Scientist: The target is the Fe-S assembly protein IscX: MNLKWQDAEDIAIRLAEEHPDTDPLTVRFTDLHAWVVALPEFTDDPKKSNEKILEAIQMAWHEEYQDSRS
The starting antibody Fv is: VH: EVQLVESGGGLVQPGRSLRLSCTASGFTGSHQLTSWVRQAPGKGLEWVAEIEQTLLFQHTEYAESVKGRFTISRDDSKSIVYLQMNSLRTEDTALYYCTRDHDEPVGDDPDDDEFGIVWGKGTTVTVSS VL: DIQMTQSPSSVSASVGDRVTITCRASQSVDDYLNWYQQKPGKAPKLLIYAADDLASGVPSRFSGSGSGTDFTLTISSLQPEDFASYFCQQIRSLPRTFGGGTKVEME

Predicted starting complex, target first:
Amino acid sequence: MNLKWQDAEDIAIRLAEEHPDTDPLTVRFTDLHAWVVALPEFTDDPKKSNEKILEAIQMAWHEEYQDSRS
Amino acid sequence: EVQLVESGGGLVQPGRSLRLSCTASGFTGSHQLTSWVRQAPGKGLEWVAEIEQTLLFQHTEYAESVKGRFTISRDDSKSIVYLQMNSLRTEDTALYYCTRDHDEPVGDDPDDDEFGIVWGKGTTVTVSS
Amino acid sequence: DIQMTQSPSSVSASVGDRVTITCRASQSVDDYLNWYQQKPGKAPKLLIYAADDLASGVPSRFSGSGSGTDFTLTISSLQPEDFASYFCQQIRSLPRTFGGGTKVEME
């Protein structure tokens, strides 16, 4: 609904929906940041990300990616 | 207190090689985007190469002017990023900086950290016949 | 490649002047634009990131604005320590291109 940086699992679901063929582990953090901020549901401050937040999102998205391929 | 220190510059003839090192200290976390940026005497800034380690993948990218001649690599055990420069040309003469993204502390709460970029002091490469 | 056109290339100004520097991108970089200050003989220093956010420790007389293709750095009241060169850099896309720079000189 309203996604904040700390909502890694919900963000990951949306990223998997928007980028179904993208392997998340190949995504640069600059692109990851831009794609999260571009989500219509994202309402947090774009500037409040950090390395740990982006790692958590990438890991959660990787889990979604693996689930969709098994 | 984060710090980057470049080394390995020098005076070399065209066609020779140099290896630059960027030694990092004081950084935490696993995200590590490190870049090399050069500045020819009296000129502007030119992005040269970058290396980013995500959890499983290491991404490297190069400016077109250095592709095939320069290689960026890292040694996590020593917190060092290298720039191997082969087939050097006179137009490669510049002051070479390494830079690294980092989260700047704000107060005691790590959730309040802000984006920052650390620059080293640079190391000079002169390619002259 | 995204071309960054920075203008003016130089400006002569006096302490207390308002100085405005622009960068134009050849295609949208959203707000992924940094501004750097470089004093003679020193490494660049981040002034502004994400188009309009001041980096830690940067005085409030510096401000950034714009998004997409057109960006502005403003120094509201020039101080003696602000005579320097200024560069923009887009970080939306590879390669991470810099503008050509603007030298702010004492008149």
């Amino acid at each position: 609904m309203n996604l904040k940086w700390q909502d890694a699992e919900d963000i990951a679901i949306r990223l998997a929906e928007e980028h179904p063929d993208t392997d998340p582990l190949t995504v640069r953090f600059t692109d990851l940041h831009a794609w999260v901020v571009a989500l219509p549901e994202f309402t947090d401050d774009p500037k409040k990300s950090n390395e740990k937040i982006l790692e958590a999102i990438q890991m959660a998205w990787h889990e979604e990616y693996q689930d969709s391929r098994s | 207190e984060v710090q980057l220190v470049e080394s390995g510059g020098g005076l070399v003839q065209p066609g020779r090689s140099l290896r630059l090192s960027c030694t990092a200290s004081g950084f935490t976390g696993s995200h590590q985007l490190t870049s090399w940026v050069r500045q020819a005497p009296g000129k502007g800034l030119e992005w040269v190469a970058e290396i980013e380690q995500t959890l499983l993948f290491q991404h490297t990218e190069y400016a077109e002017s250095v592709k095939g001649r320069f290689t960026i690599s890292r040694d996590d055990s020593k917190s060092i990023v290298y720039l191997q420069m082969n087939s050097l040309r006179t137009e490669d003469t510049a002051l070479y900086y390494c830079t690294r993204d980092h989260d700047e502390p704000v107060g005691d709460d790590p959730d309040d950290d802000e984006f920052g970029i650390v620059w080293g002091k640079g190391t000079t490469v002169t390619v002259s016949s | 490649d995204i071309q960054m056109t920075q203008s003016p290339s130089s400006v002569s100004a006096s302490v207390g002047d308002r100085v405005t520097i622009t960068c134009r991108a050849s295609q949208s970089v959203d707000d992924y634009l940094n501004w750097y200050q470089q004093k003679p003989g020193k490494a660049p220093k981040l002034l502004i990131y994400a188009a309009d956010d001041l980096a830690s420790g940067v005085p409030s007389r510096f401000s950034g604005s714009g998004s997409g293709t057109d960006f502005t750095l403003t120094i509201s009241s020039l101080q003696p320590e602000d005579f320097a060169s200024y560069f923009c850099q887009q970080i939306r896309s590879l390669p991470r291109t810099f503008g050509g720079g603007t030298k702010v000189e004492m008149e």
Where do they meet?

Colleague: At a largely helical site. VH faces target Leu25 to Phe29 and the stretch from Asn50 onward, while VL faces Arg28, Asp31, His33, Ala34 and Lys47. Antibody residues carry VH or VL, all others belong to the target, and numbering is sequential along each chain. All structures and binding changes here are computed, not measured.

Scientist: VH Phe57 rests against target Leu25 and Thr26. What does F57S do?

Colleague: It is predicted to boost binding greatly and becomes the template, the best design so far, on which variants are built. The serine keeps Leu25 and hydrogen-bonds to Gln58, as VH Thr54 now does. Removing the ring may let the loop settle against that glutamine.

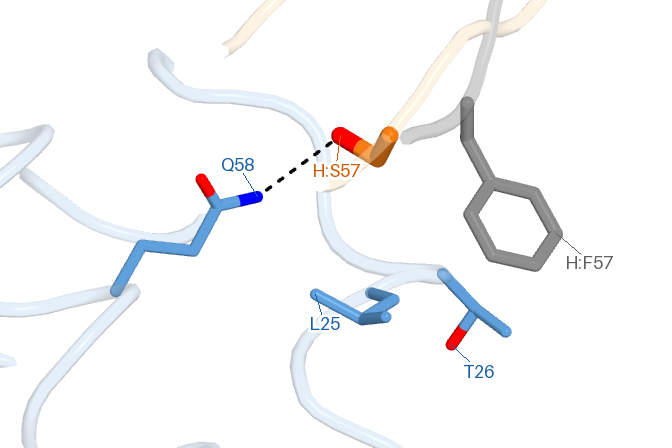
VH F57S near Leu25, Thr26 and Gln58, with the old side chain gray, the new one orange and target residues blue. The close-ups each come from a single predicted structure, whose polar contacts are dashed; the discussion ignores those that don't recur across predictions.

Scientist: What about VH T54K with D103H? The threonine touches Phe29 and Gln58; the aspartate touches Asn50 and bonds to Glu51's backbone.

Colleague: That variant is far inferior by the score. No reliable pose emerges. Lysine may be too long for the threonine's niche, but neither mutation is isolated.

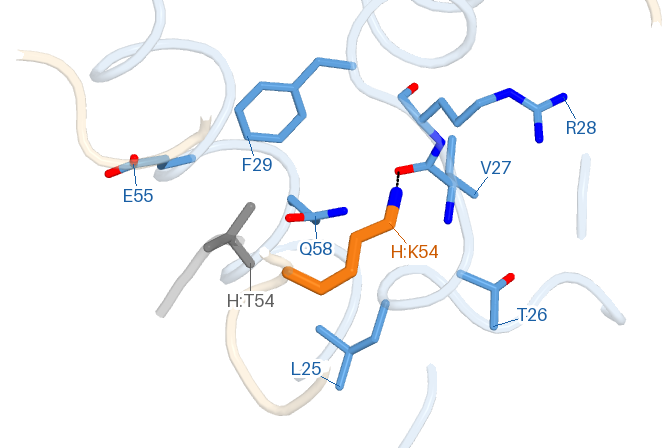
VH T54K near target Phe29, Glu55 and Gln58.

Scientist: VH Glu52 lies against Phe29 and hydrogen-bonds to its backbone. And E52L?

Colleague: It is much less likely to bind, by the model, and its placement is uncertain. Leucine cannot form that side-chain hydrogen bond, which probably anchors the loop.

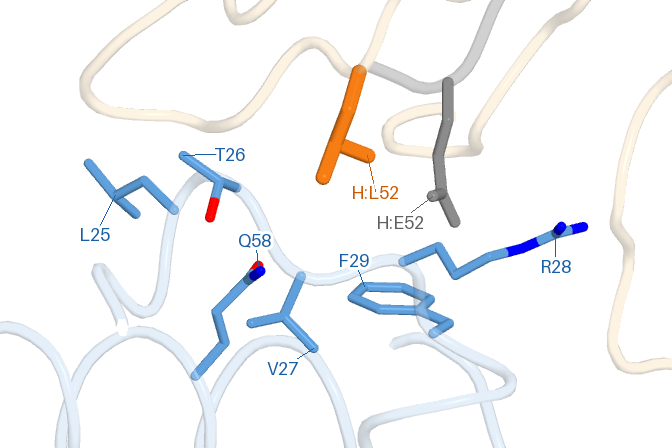
VH E52L beside target Arg28 and Phe29.

Scientist: Take VH L55N with L56T. The first leucine contacts target Glu55, the second Leu25, Met59 and His62.

Colleague: Together they are expected to reduce affinity sharply. The complex cannot be modelled confidently; smaller polar side chains presumably cover the hydrophobic Leu25 and Met59 poorly.

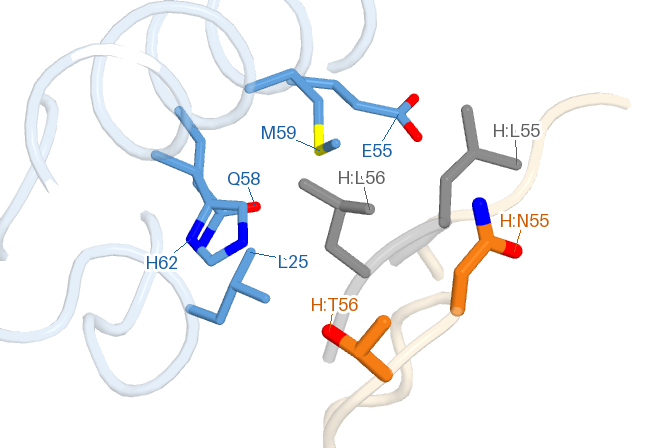
VH L55N and L56T near target Leu25, Glu55, Met59 and His62.

Scientist: Suppose VH T54K, at the Phe29 and Gln58 contact, comes with VH D113H, whose aspartate pairs with Lys52?

Colleague: The pair is predicted to be very damaging, again without a dependable pose. Suspicion falls on the shared lysine, though losing the salt bridge could also matter.

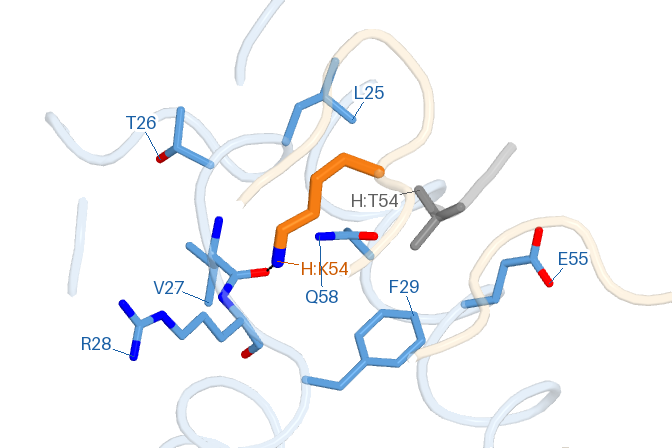
VH T54K amid target Leu25 to Phe29, Glu55 and Gln58.

Scientist: VL Tyr32 sits against His33 and Ala34, hydrogen-bonding to both. How does Y32R fare?

Colleague: It is predicted to diminish binding severely. With no trustworthy structure, I can only infer that flexible arginine cannot replace a flat ring and its hydroxyl.

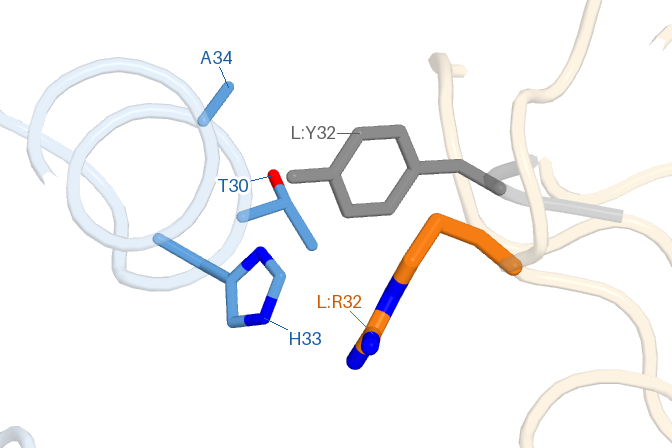
VL Y32R beside target Thr30, His33 and Ala34.

Scientist: VL Arg92 forms a salt bridge with target Asp31, and VL Leu94 grazes Arg28. What of R92K plus L94G?

Colleague: By the score, it is far inferior. Neither new residue holds a contact, and although VH Glu50 and VH Glu52 pair with Arg28, some VH packing on Phe29 and Gln58 disappears. Keeping the positive charge is apparently not enough in this combination.

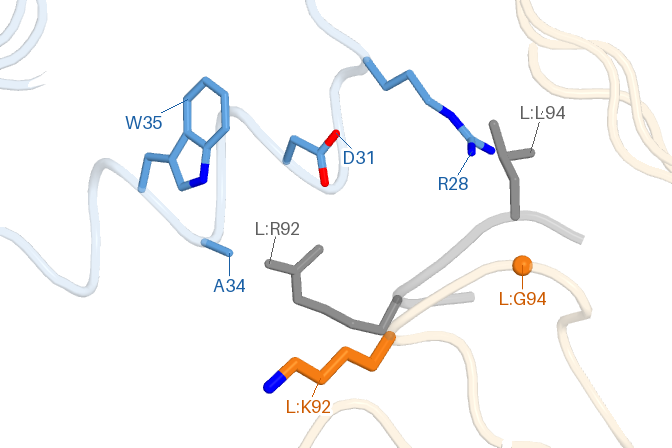
VL R92K and L94G near target Arg28 and Asp31.

Scientist: And VL R92Y alone, at that same salt bridge?

Colleague: That is expected to reduce affinity. Tyrosine finds no lasting partner, and VH His59 loses Arg28. The missing charge pair is the likely cost.

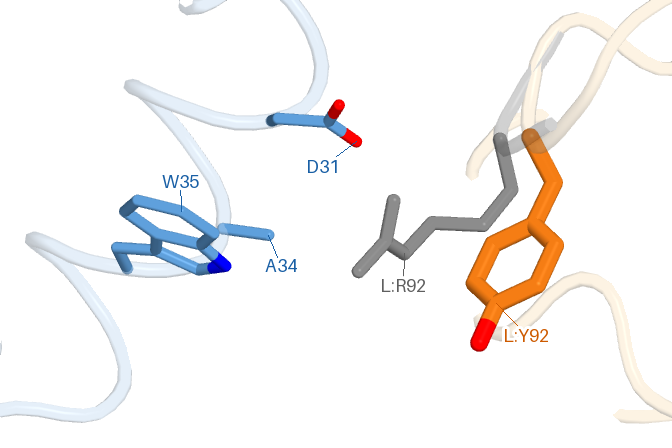
VL R92Y near target Asp31, Ala34 and Trp35.

Scientist: Consider VH L55P with S57G. The leucine's backbone bonds to target Glu55, and the serine bonds to Gln58.

Colleague: The model makes this much less likely to bind. Proline still touches Glu55 and glycine skims Leu25, but both hydrogen bonds vanish. Proline lacks a backbone NH and glycine a hydroxyl, so either could be responsible.

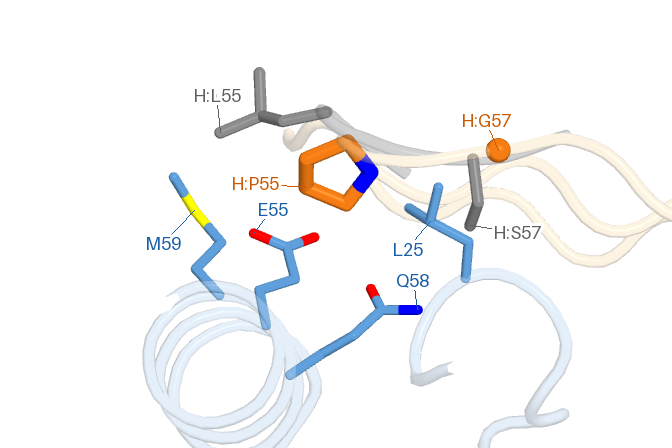
VH L55P and S57G near target Leu25, Glu55 and Gln58.

Scientist: What does VH D103E do, where the aspartate meets Asn50 and Glu51?

Colleague: It is expected to enhance affinity and joins the template. Glutamate keeps the same contacts, still close to Glu51's like charge, while VL Ala50 gains a backbone hydrogen bond to Lys47. Extra reach may ease the fit, but the local contacts do not explain the gain.

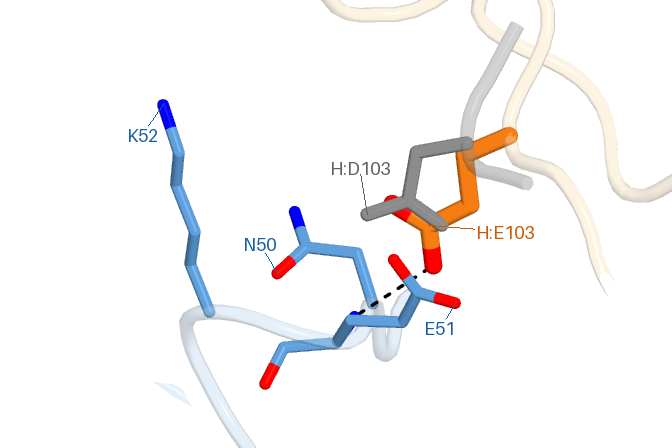
VH D103E beside target Asn50, Glu51 and Lys52.

Scientist: In this template VH Asp113 has no stable contact, and VL Asp31 only brushes Lys47. What about VH D113V with VL D31F?

Colleague: The variant is superior by the score, so both carry forward. The phenylalanine lies against His33, Pro46 and Lys47, and the valine grazes Asn50. VH Asp111 gains a salt bridge to Lys52, while VL Asp53 loses its own to Lys47. Aromatic packing plausibly helps, but the credit cannot be divided.

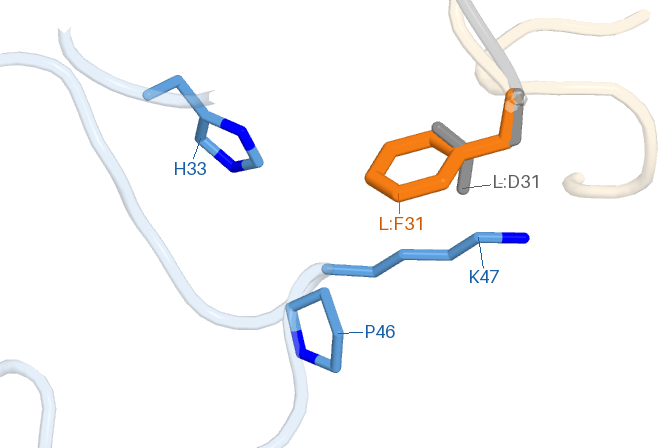
VL D31F near target His33, Pro46 and Lys47.

Scientist: Then VH E103H with VL F31D, replacing the glutamate at Asn50 and Glu51, and that ring?

Colleague: This is predicted to diminish binding. Histidine hydrogen-bonds to Glu51, though no longer to its backbone, and the aspartate holds nothing. VL Asp53 regains Lys47, which seemingly cannot offset the losses.

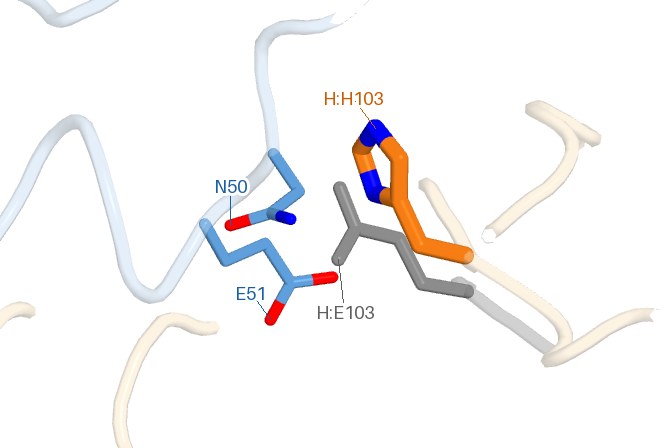
VH E103H beside target Asn50 and Glu51.

Scientist: VL Arg92 pairs with target Asp31, and VL Arg96 hydrogen-bonds to Thr30. How about R92W with R96F?

Colleague: It is inferior to the template by the score. Tryptophan meets Ala34 and phenylalanine meets Arg28, but both polar links go, as does VH Glu61's salt bridge to Arg28. Given the R92Y result, losing Asp31 probably contributes.

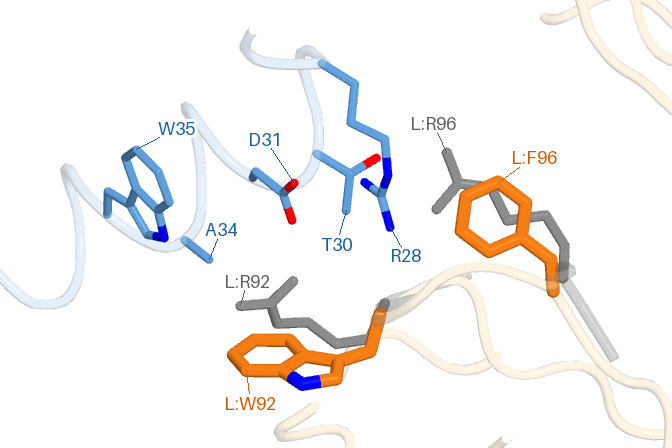
VL R92W and R96F near target Arg28, Thr30, Asp31 and Ala34.

Scientist: VH Leu56 covers Leu25, Met59 and His62. What happens with L56E?

Colleague: The mutation is predicted to be damaging. Glutamate retains only Leu25, suggesting that a charge suits this largely nonpolar patch poorly.

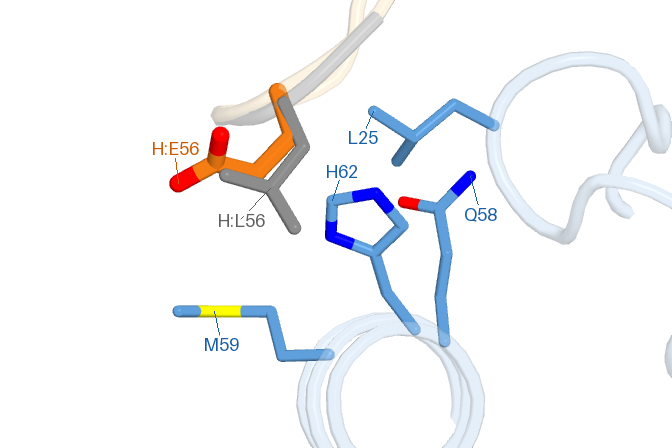
VH L56E near target Leu25, Met59 and His62.

Scientist: And VH D101S with E103A? The aspartate just reaches Glu51, and the glutamate bonds to its backbone.

Colleague: They are expected to reduce affinity greatly. Serine makes no lasting contact, alanine merely brushes Phe29 and Thr30, and VH Asp111 releases Asn50 and Lys52. The loop appears to lose its anchorage.

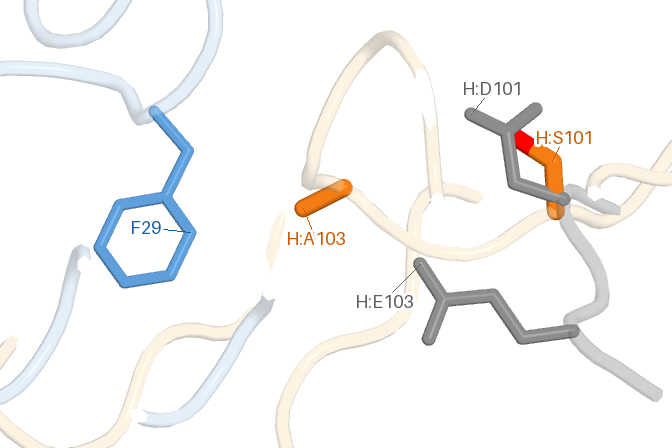
VH D101S and E103A with target Phe29, the old binder laid onto the new pose.

Scientist: What about VH L55I with VL R96A? The leucine contacts target Glu55, and the arginine bonds to Thr30.

Colleague: The combination is predicted to be advantageous and becomes the template. Isoleucine preserves the Glu55 contacts. Alanine makes none and VH Glu61 loses its salt bridge, but the backbones of VL Ile91 and VL Arg92 now bond to Arg28. Removing a bulky positive residue may accommodate Arg28 better, though isoleucine could contribute too.

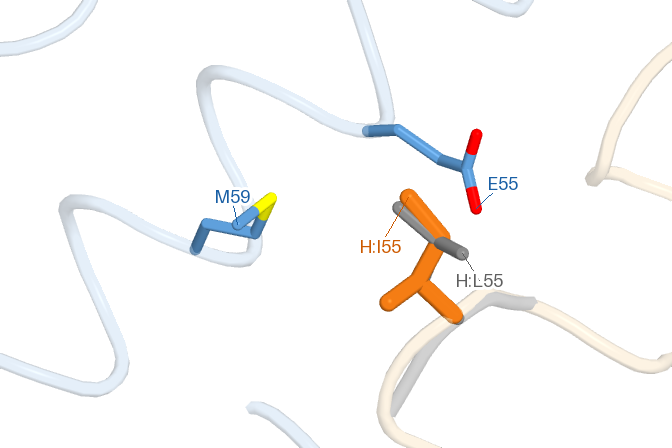
VH L55I near target Glu55 and Met59.

Scientist: VH His31 touches Phe29 and hydrogen-bonds to Glu51. And H31Y?

Colleague: It is predicted to be tolerated, with essentially no change, so the template stays. Tyrosine contacts both residues without the hydrogen bond, suggesting that a ring suffices.

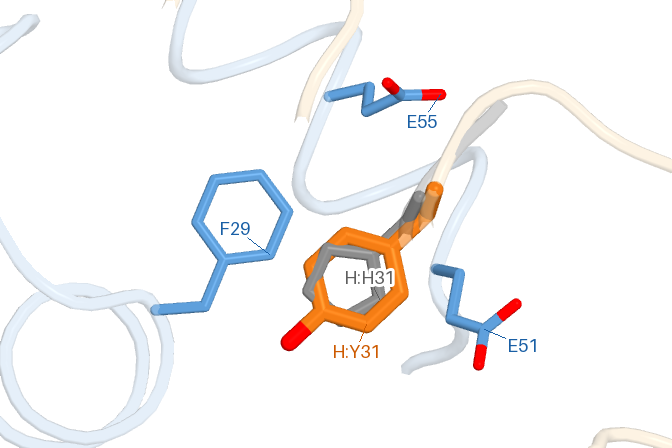
VH H31Y near target Phe29, Glu51 and Glu55.

Scientist: Which design is best overall?

Colleague: The one with VH L55I, F57S, D103E and D113V, plus VL D31F and R96A. It is far superior to the start by the score, with a confidently modelled interface: VH: EVQLVESGGGLVQPGRSLRLSCTASGFTGSHQLTSWVRQAPGKGLEWVAEIEQTILSQHTEYAESVKGRFTISRDDSKSIVYLQMNSLRTEDTALYYCTRDHEEPVGDDPDDVEFGIVWGKGTTVTVSS VL: DIQMTQSPSSVSASVGDRVTITCRASQSVDFYLNWYQQKPGKAPKLLIYAADDLASGVPSRFSGSGSGTDFTLTISSLQPEDFASYFCQQIRSLPATFGGGTKVEME

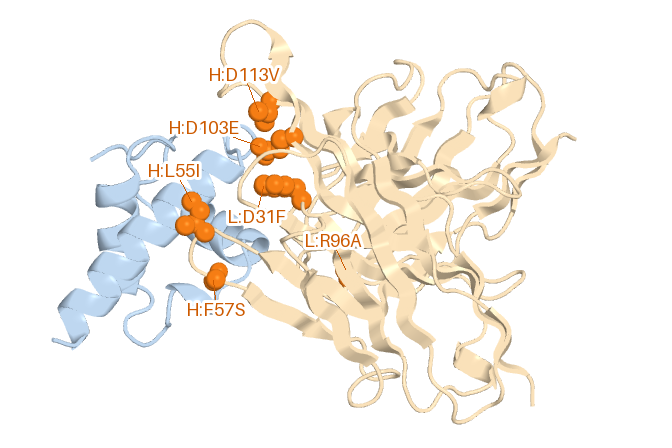
The final complex, with the target pale blue, the binder pale orange and side chains that differ from the start as orange spheres.

Scientist: So what does this target want from a binder?

Colleague: In VH, the predictions favor Glu52 bonding to target Phe29's backbone, small hydroxyl side chains at 54 and 57 for target Gln58, and aliphatic residues at 55 and 56, the latter covering target Leu25 and Met59. They prefer glutamate at VH 103, despite the nearby negative charge.

In VL, they favor aromatic rings at 31 and 32 around target His33, Arg92 for target Asp31, and a small residue at 96, although the evidence for VL 31 and 96 and VH 54 and 55 comes only from paired mutations. They argue against bulk at VH 57, negative charge at VH 56, probably lysine at VH 54, and giving up the polar anchors at VH 52, VL 32 and VL 92.